Mutating a minibinder against a Planctomycetota acylphosphatase

Target sequence: MIRYTVHYIGRVQGVGFRYTCVNIAHRFHVAGYAQNLPDGSVKLVAEGEKSEVLTFIDTITERMSRNIDTEDRTTTEPTNEFGDPASPDTFTIRY

Starting binder, 86 residues: SELTKEEIIEELKEIAEEALENAKELGLDFVELDLSEEELKFLIDNGLLSSGAKYDTYEDPEGNLRFVYDVSPETAENIRKYVESQ

Predicted complex (target, then binder):
């Protein structure tokens, strides 16, 4: 289990970014959330197996590349607070 | 200090068209509208958005407050039709 935190800067709010993350998450075993921040960025947190989480994040980057100016990926301690990454609907939008 | 009604309408046409196109391209069931305070007020005053609808705010690089609303495609289409009729 690993946890990635990703910050996206660019034209990322108001363009369906968070909803795209949720739709892509259906194809992977990932748990976590995507959140709009007051500075205009989007924060993504994803937990799961390293290869699953990285492929998930890479898919988002590829799909939304025209909207992303800067992407900052960091690892943090997994907490398991979002439930089992293999379970449905464990990746959500946080407000 | 205000945009003209015509300027607000022109911006809203672009916003609604882009939002609907983004939802189609990305396969989304909801669209997002990124609005200025003046655009938001116009939509609420004309009954096109609820004042109680859920939204996020952020500051753009120039320090202006932006409002991001999650709406149904039907709501976005109603906005587009309204502003095109003006």

The target was an acylphosphatase, an enzyme that hydrolyzes acyl phosphates. The site comprised its Q13 to G16 loop, the helix carrying R18, Y19 and N23, the stretch from N36 to G40, and R63, M64 and Y95. The binder met it with the end of its first helix, the following loop and its three strands. All structures and outcomes were computational predictions, not experimental measurements. Each mutant was compared with the parent, meaning the best design up to that point.

The combination N22D, L26F and Y82F scored below the starting design. In the parent, binder L26 rested against target M64, N22 grazed target V15, and Y82, on the third helix, had no lasting contact. The mutant could not be placed reliably on the target, so neither new contacts nor a responsible mutation could be identified.

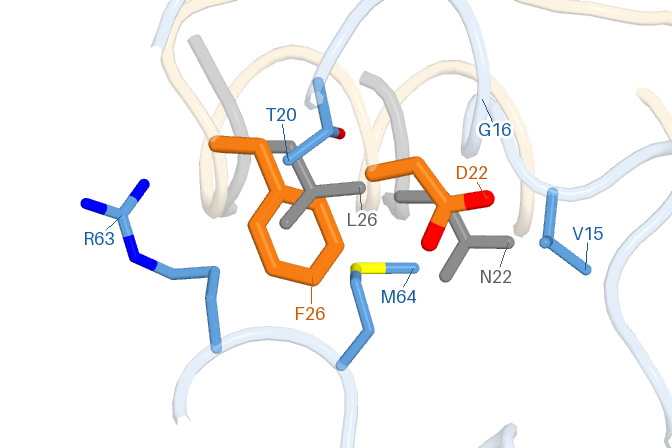
L26F and N22D near target V15, G16, T20, R63 and M64, with old side chains in gray, new ones in orange and target residues in blue. The close-ups each come from a single predicted structure, whose polar contacts are dashed; the text goes by what most predictions agree on, which may be fewer bonds.

L26I alone was predicted to weaken binding. The leucine at the end of the first helix had lain against target M64, whereas the isoleucine mutant had no dependable pose. The two residues are equally large and similarly hydrophobic, which suggested that side-chain shape mattered here.

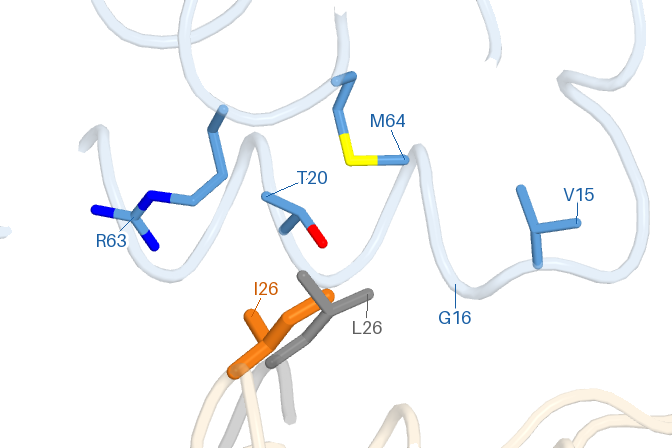
L26I with target V15, G16, T20, R63 and M64.

With L28N and D70L, predicted binding was essentially unchanged. Binder L28, in the loop, had packed against target G16 and Y19. Asparagine kept the Y19 contact and hydrogen-bonded to the G16 backbone, T20 and N23. On the third strand, leucine gave up D70's salt bridge to target R18 and its hydrogen bonds to Y19 and Y95. Gains at one position may have offset losses at the other, and the parent was retained.

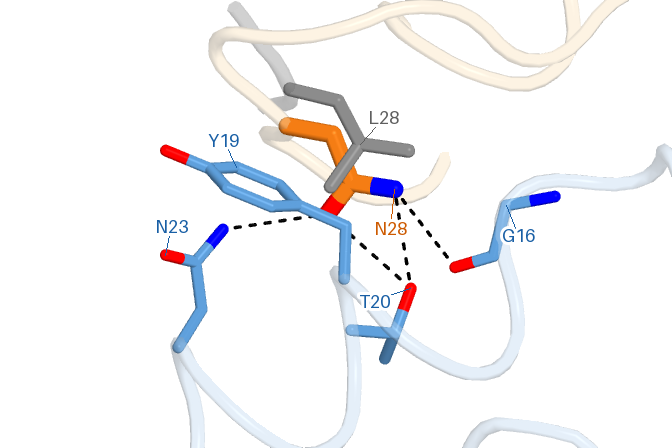
L28N beside target G16, Y19, T20 and N23.

E32T with Y58H was computed to be strongly unfavorable. Binder E32, on the first strand, had hydrogen-bonded to the backbone of target G14, V15 and G16 and formed a salt bridge with R18. Such a loop beside an arginine suits an anion, and threonine is short and neutral. Binder Y58 had covered target Q13 and P38 to G40. No trustworthy pose emerged, and the mutations could not be separated.

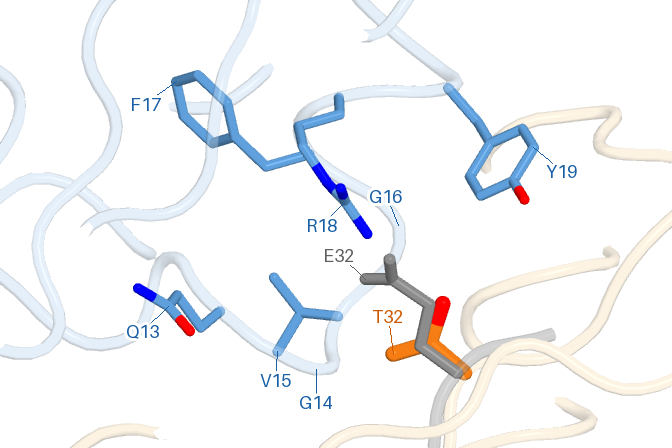
E32T, overlaid on the parent's pose, with target Q13 through Y19.

E18Q scored about level with the parent and was not kept. It removed the salt bridge from the binder's first helix to target R11, and glutamine found no steady partner. That ion pair, outside the main site, apparently contributed little.

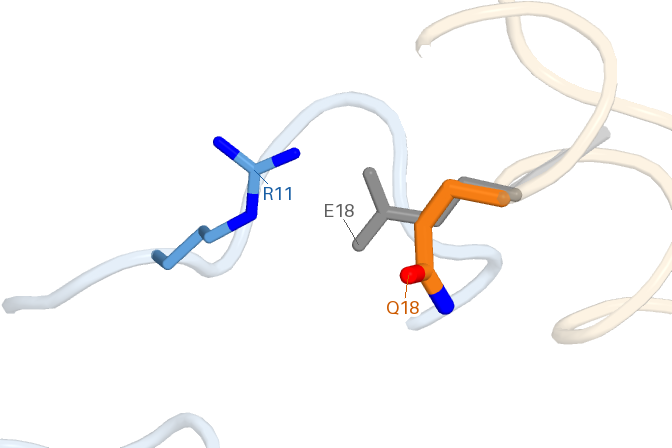
E18Q and target R11.

When I44L, K54L and D56N were combined, predicted binding was sharply reduced. Binder K54 had lain against target Y95, D56 had paired with target R18 and hydrogen-bonded to N36, and I44 had no steady target contact. The model settled on no convincing arrangement, leaving open which change mattered.

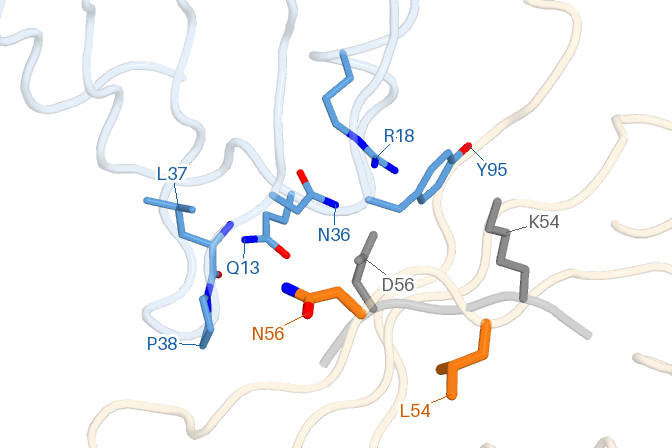
D56N and K54L, superposed on the parent's pose, near target Q13, R18, N36, P38 and Y95.

N22D, F30M and E59I were predicted to strengthen binding greatly, and this mutant became the parent. Binder D22 still only brushed target V15, M30 lay against target Y19 as phenylalanine had, and I59 kept the second strand's backbone-to-backbone hydrogen bond with target P38. These contacts did not explain the gain. Flexible methionine may have fitted the tyrosine ring better, but no mutation was tested separately.

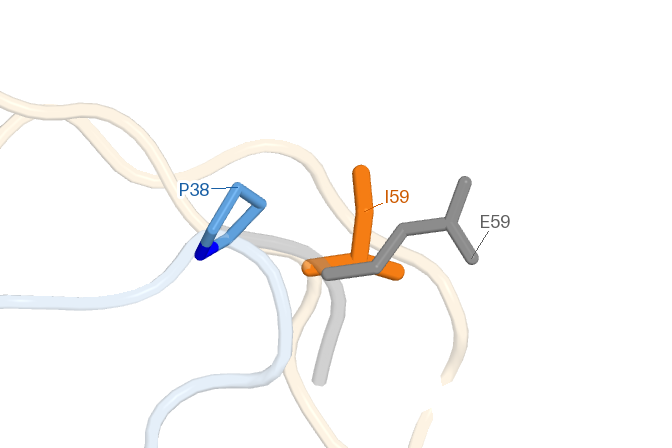
E59I next to target P38.

L26M plus M30S scored far below the new parent and yielded no reliable pose. Binder L26 had been in contact with target R63 and M64, and M30 with target Y19. Serine offers little surface to an aromatic ring, and methionine lacks leucine's branching, so either could have loosened the packing.

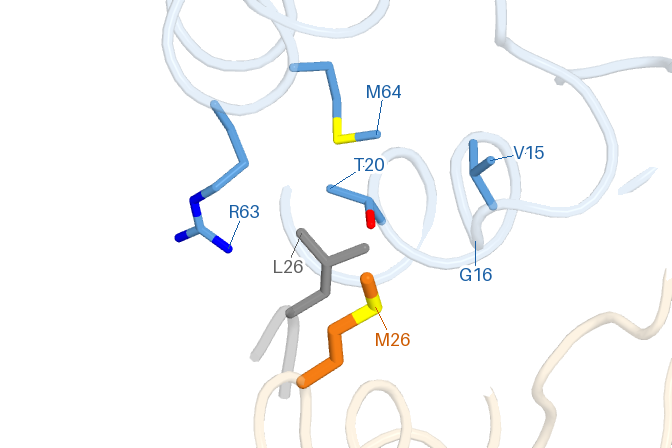
L26M, placed on the parent's pose, with target V15, G16, T20, R63 and M64.

K54R was expected neither to help nor to hurt, and lysine stayed. Arginine rested on target Y95 just as lysine had, consistent with this binder loop position accepting either long, positively charged side chain against the ring.

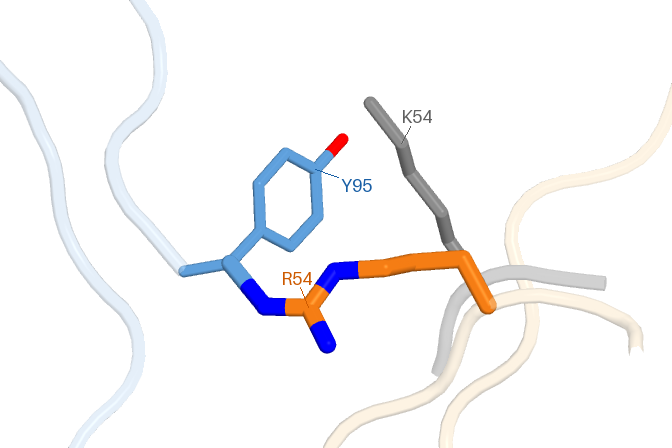
K54R against target Y95.

The pair D56E and Y58E was expected to hurt badly, and its placement on the target was uncertain. Lengthening binder D56 may have disturbed its bonds to target R18 and N36. Glutamate at 58 replaced the ring lying on target Q13, P38 and G40 with a negative charge near target D39, another possible cost.

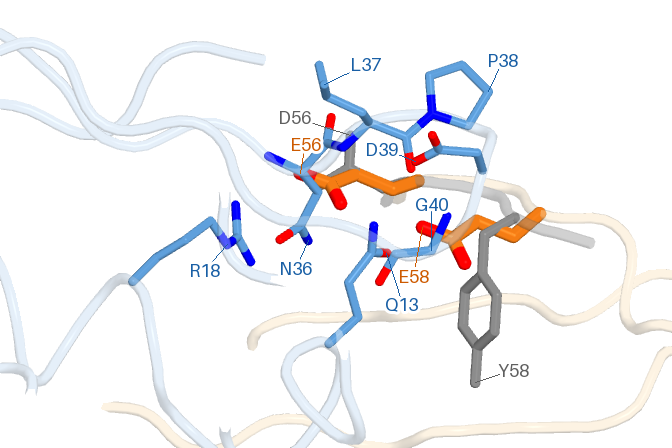
Y58E and D56E, overlaid on the parent's pose, with target Q13, R18 and N36 through G40.

L26F with K54L was computed to be very unfavorable. The mutations altered the binder side chains touching target R63 and M64 on one side and Y95 on the other, and no credible pose resulted. Each had appeared in an earlier losing combination, but their shares of this loss were unknown.

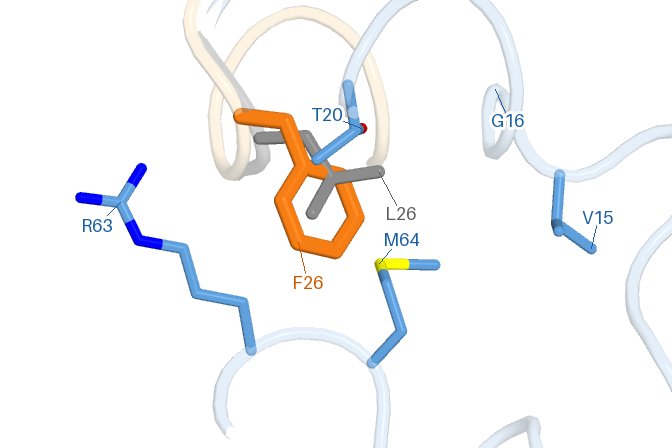
L26F near target V15, G16, T20, R63 and M64.

D22M, E32L and I59Y together were predicted to weaken binding severely. The complex was too uncertain to read contacts from. Binder D22 had hardly reached the target and I59 had bonded through its backbone, so E32L was the natural suspect: leucine can neither hydrogen-bond to the target G16 backbone through its side chain nor pair with R18.

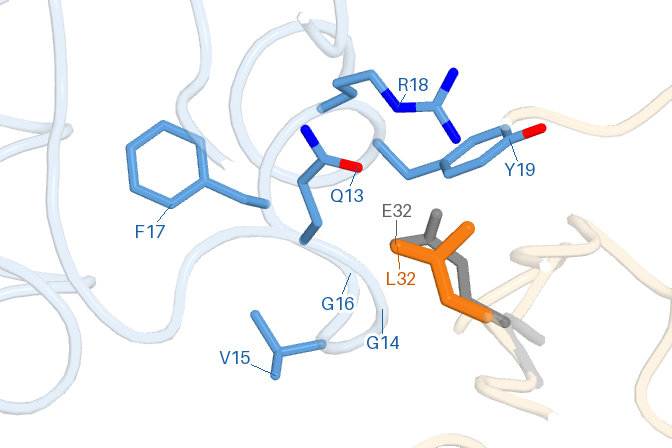
E32L, set on the parent's pose, with target Q13 through Y19.

With K24E and L28I, predicted binding was improved, and both were carried forward. Binder position 24 had no steady target contact before or after. I28 packed against target G16 and Y19 as leucine had, while binder L26 lost touch with target R63. A snugger isoleucine or the changed charge on the first helix might have contributed, but the contacts gave no clear reason.

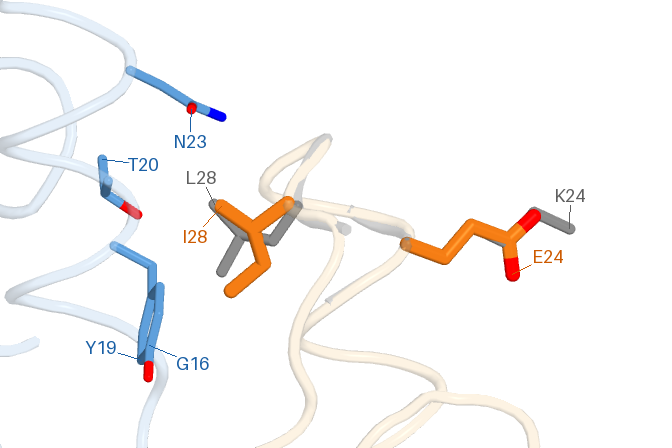
L28I and K24E, with target G16, Y19, T20 and N23.

G27A and M30Q scored far below this parent. Binder A27 kept the backbone hydrogen bond to target N23, and Q30 still met target Y19, although binder V68 lost its contact with target G14. So small a change in contacts did not account for the drop. Polar glutamine may have been a poorer partner for the ring, or alanine may have strained the loop.

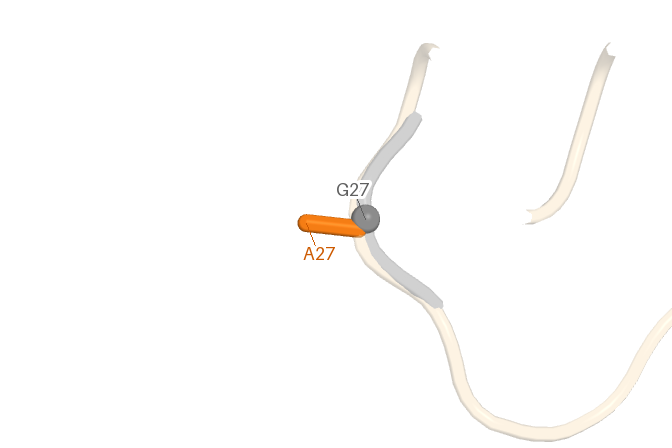
G27A, with no target residue close enough to be drawn.

L26F, this time alone, was computed to be unfavorable. Binder L26 had packed against target G16 and M64. Phenylalanine kept M64 but exchanged G16 for R63, and binder E25 gained a salt bridge to target R66 that did not make up the loss. Together with L26I, this suggested a space shaped for leucine, where extra hydrophobic bulk brought no benefit.

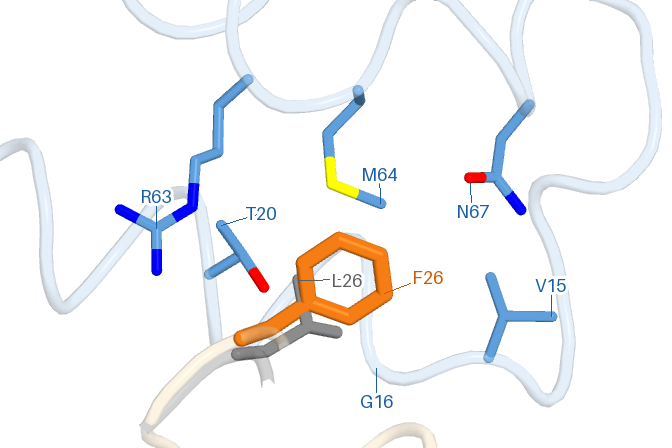
L26F among target V15, G16, T20, R63, M64 and N67.

In the mutant carrying E25D, G27E and D70Q, predicted binding was greatly reduced. Binder position 25 lost its backbone hydrogen bond to target R63, while E27 kept the one to N23. Q70 still hydrogen-bonded to target Y19 and Y95 but could not form a salt bridge with R18, and binder E18 regained its pairing with target R11. The bridge to R18 had also been lost in the mutant containing D70L, which scored level with its parent, so it was not necessarily the cause.

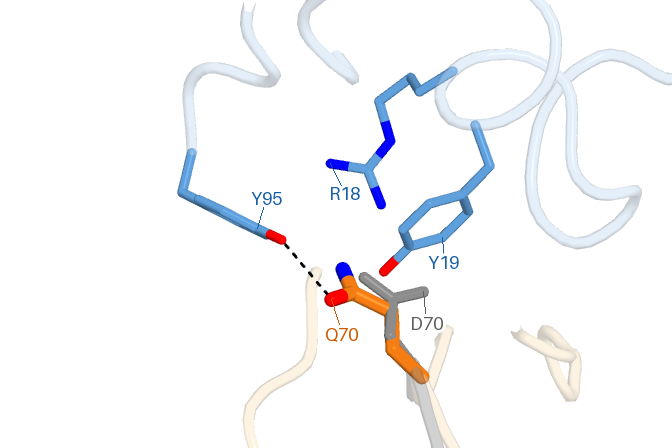
D70Q with target R18, Y19 and Y95.

E25K, E32Q and Y58T were expected to hurt considerably, and gave no dependable pose. The parent's E25 had bonded to target R63 through its backbone, and Y58 had covered target Q13, P38 and G40. Glutamine kept the length of binder E32 but removed the charge facing the target's glycine loop and R18. Every replacement of E32 had accompanied a large loss, though always alongside other mutations.

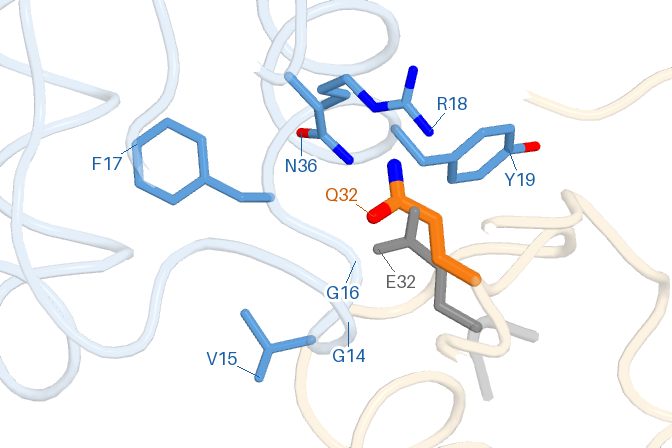
E32Q with target G14 through Y19 and N36.

D56N alone was predicted to strengthen binding, and the mutant became the parent. Binder N56 gave up the salt bridge to target R18, kept its hydrogen bond and packing with N36, and added a hydrogen bond to Q13. Binder D70 also came to rest against target Y95. With binder E32 and D70 already pairing with R18, an amide able to donate hydrogen bonds may have been more useful than further negative charge. The earlier loss involving D56N therefore probably reflected I44L, K54L or the different parent.

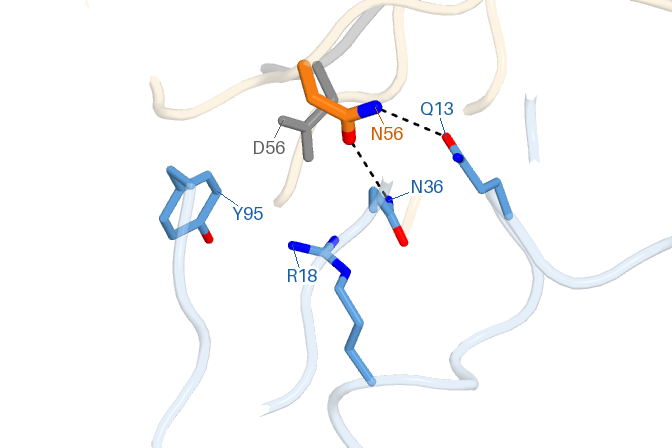
D56N with target Q13, R18, N36 and Y95.

D22A, G27S and Y58N left predicted binding about unchanged, so they were not adopted. Binder A22 skimmed target V15, and S27 preserved the backbone bond to target N23. N58 hydrogen-bonded to target Q13 and still touched P38 and G40. Binder E32 gained a bond to the target F17 backbone, while L26 lost contact with G16. Neither glycine at 27 nor a ring at 58 appeared indispensable in this combination.

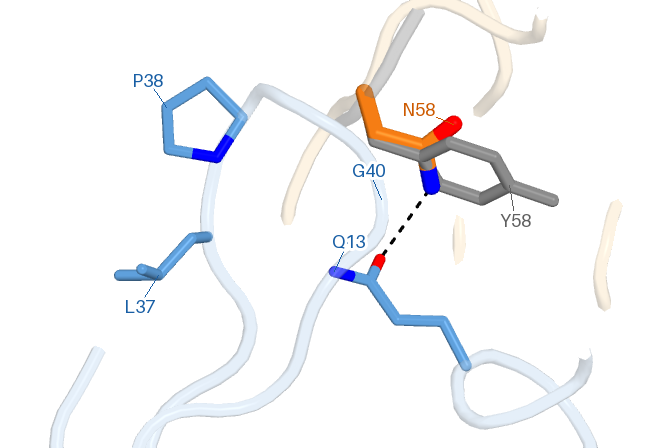
Y58N beside target Q13, L37, P38 and G40.

The best design overall was the parent carrying N22D, K24E, L28I, F30M, D56N and E59I. It scored far above the start, and its interface was modelled with confidence.

Final binder: SELTKEEIIEELKEIAEEALEDAEELGIDMVELDLSEEELKFLIDNGLLSSGAKYNTYIDPEGNLRFVYDVSPETAENIRKYVESQ

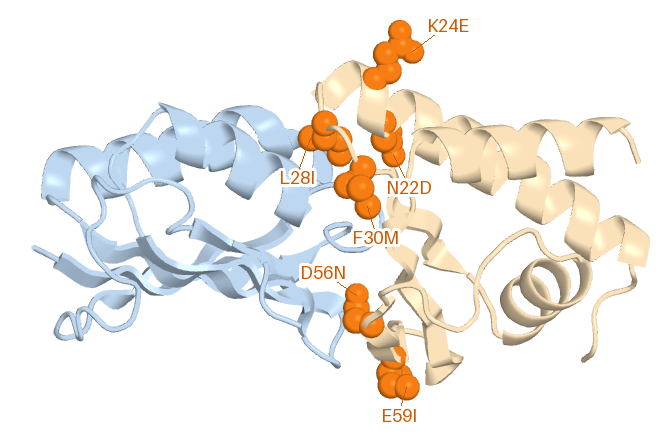
The final complex, with the target in pale blue, the binder in pale orange and side chains that differ from the start as orange spheres.

Overall, the predictions favored a glutamate at binder position 32, reaching the backbone of the target's G14 to G16 loop and pairing with R18. Binder D70 also served R18 and bonded to target Y19 and Y95, though the case for needing it was weaker. At binder 56, neutral asparagine linking target Q13 and N36 was preferred to aspartate. The best design set hydrophobic I28 and M30 against target Y19, both acquired alongside other mutations, and L26 against target G16. Binder 54 accepted lysine or arginine against target Y95, and 58 accepted tyrosine or, in one combination, asparagine over target P38 and G40. Backbone hydrogen bonds from binder 25, 27 and 59 to target R63, N23 and P38 completed the interface.

The clearest changes to avoid were isoleucine and phenylalanine at binder 26, each computed to be unfavorable alone. On evidence from combinations only, the predictions also disfavored replacing E32, placing serine or glutamine at 30, and placing leucine at 54. Salt bridges were not valuable in themselves: the one to target R11 was dispensable, and exchanging one to R18 for a hydrogen bond came with improved predicted binding.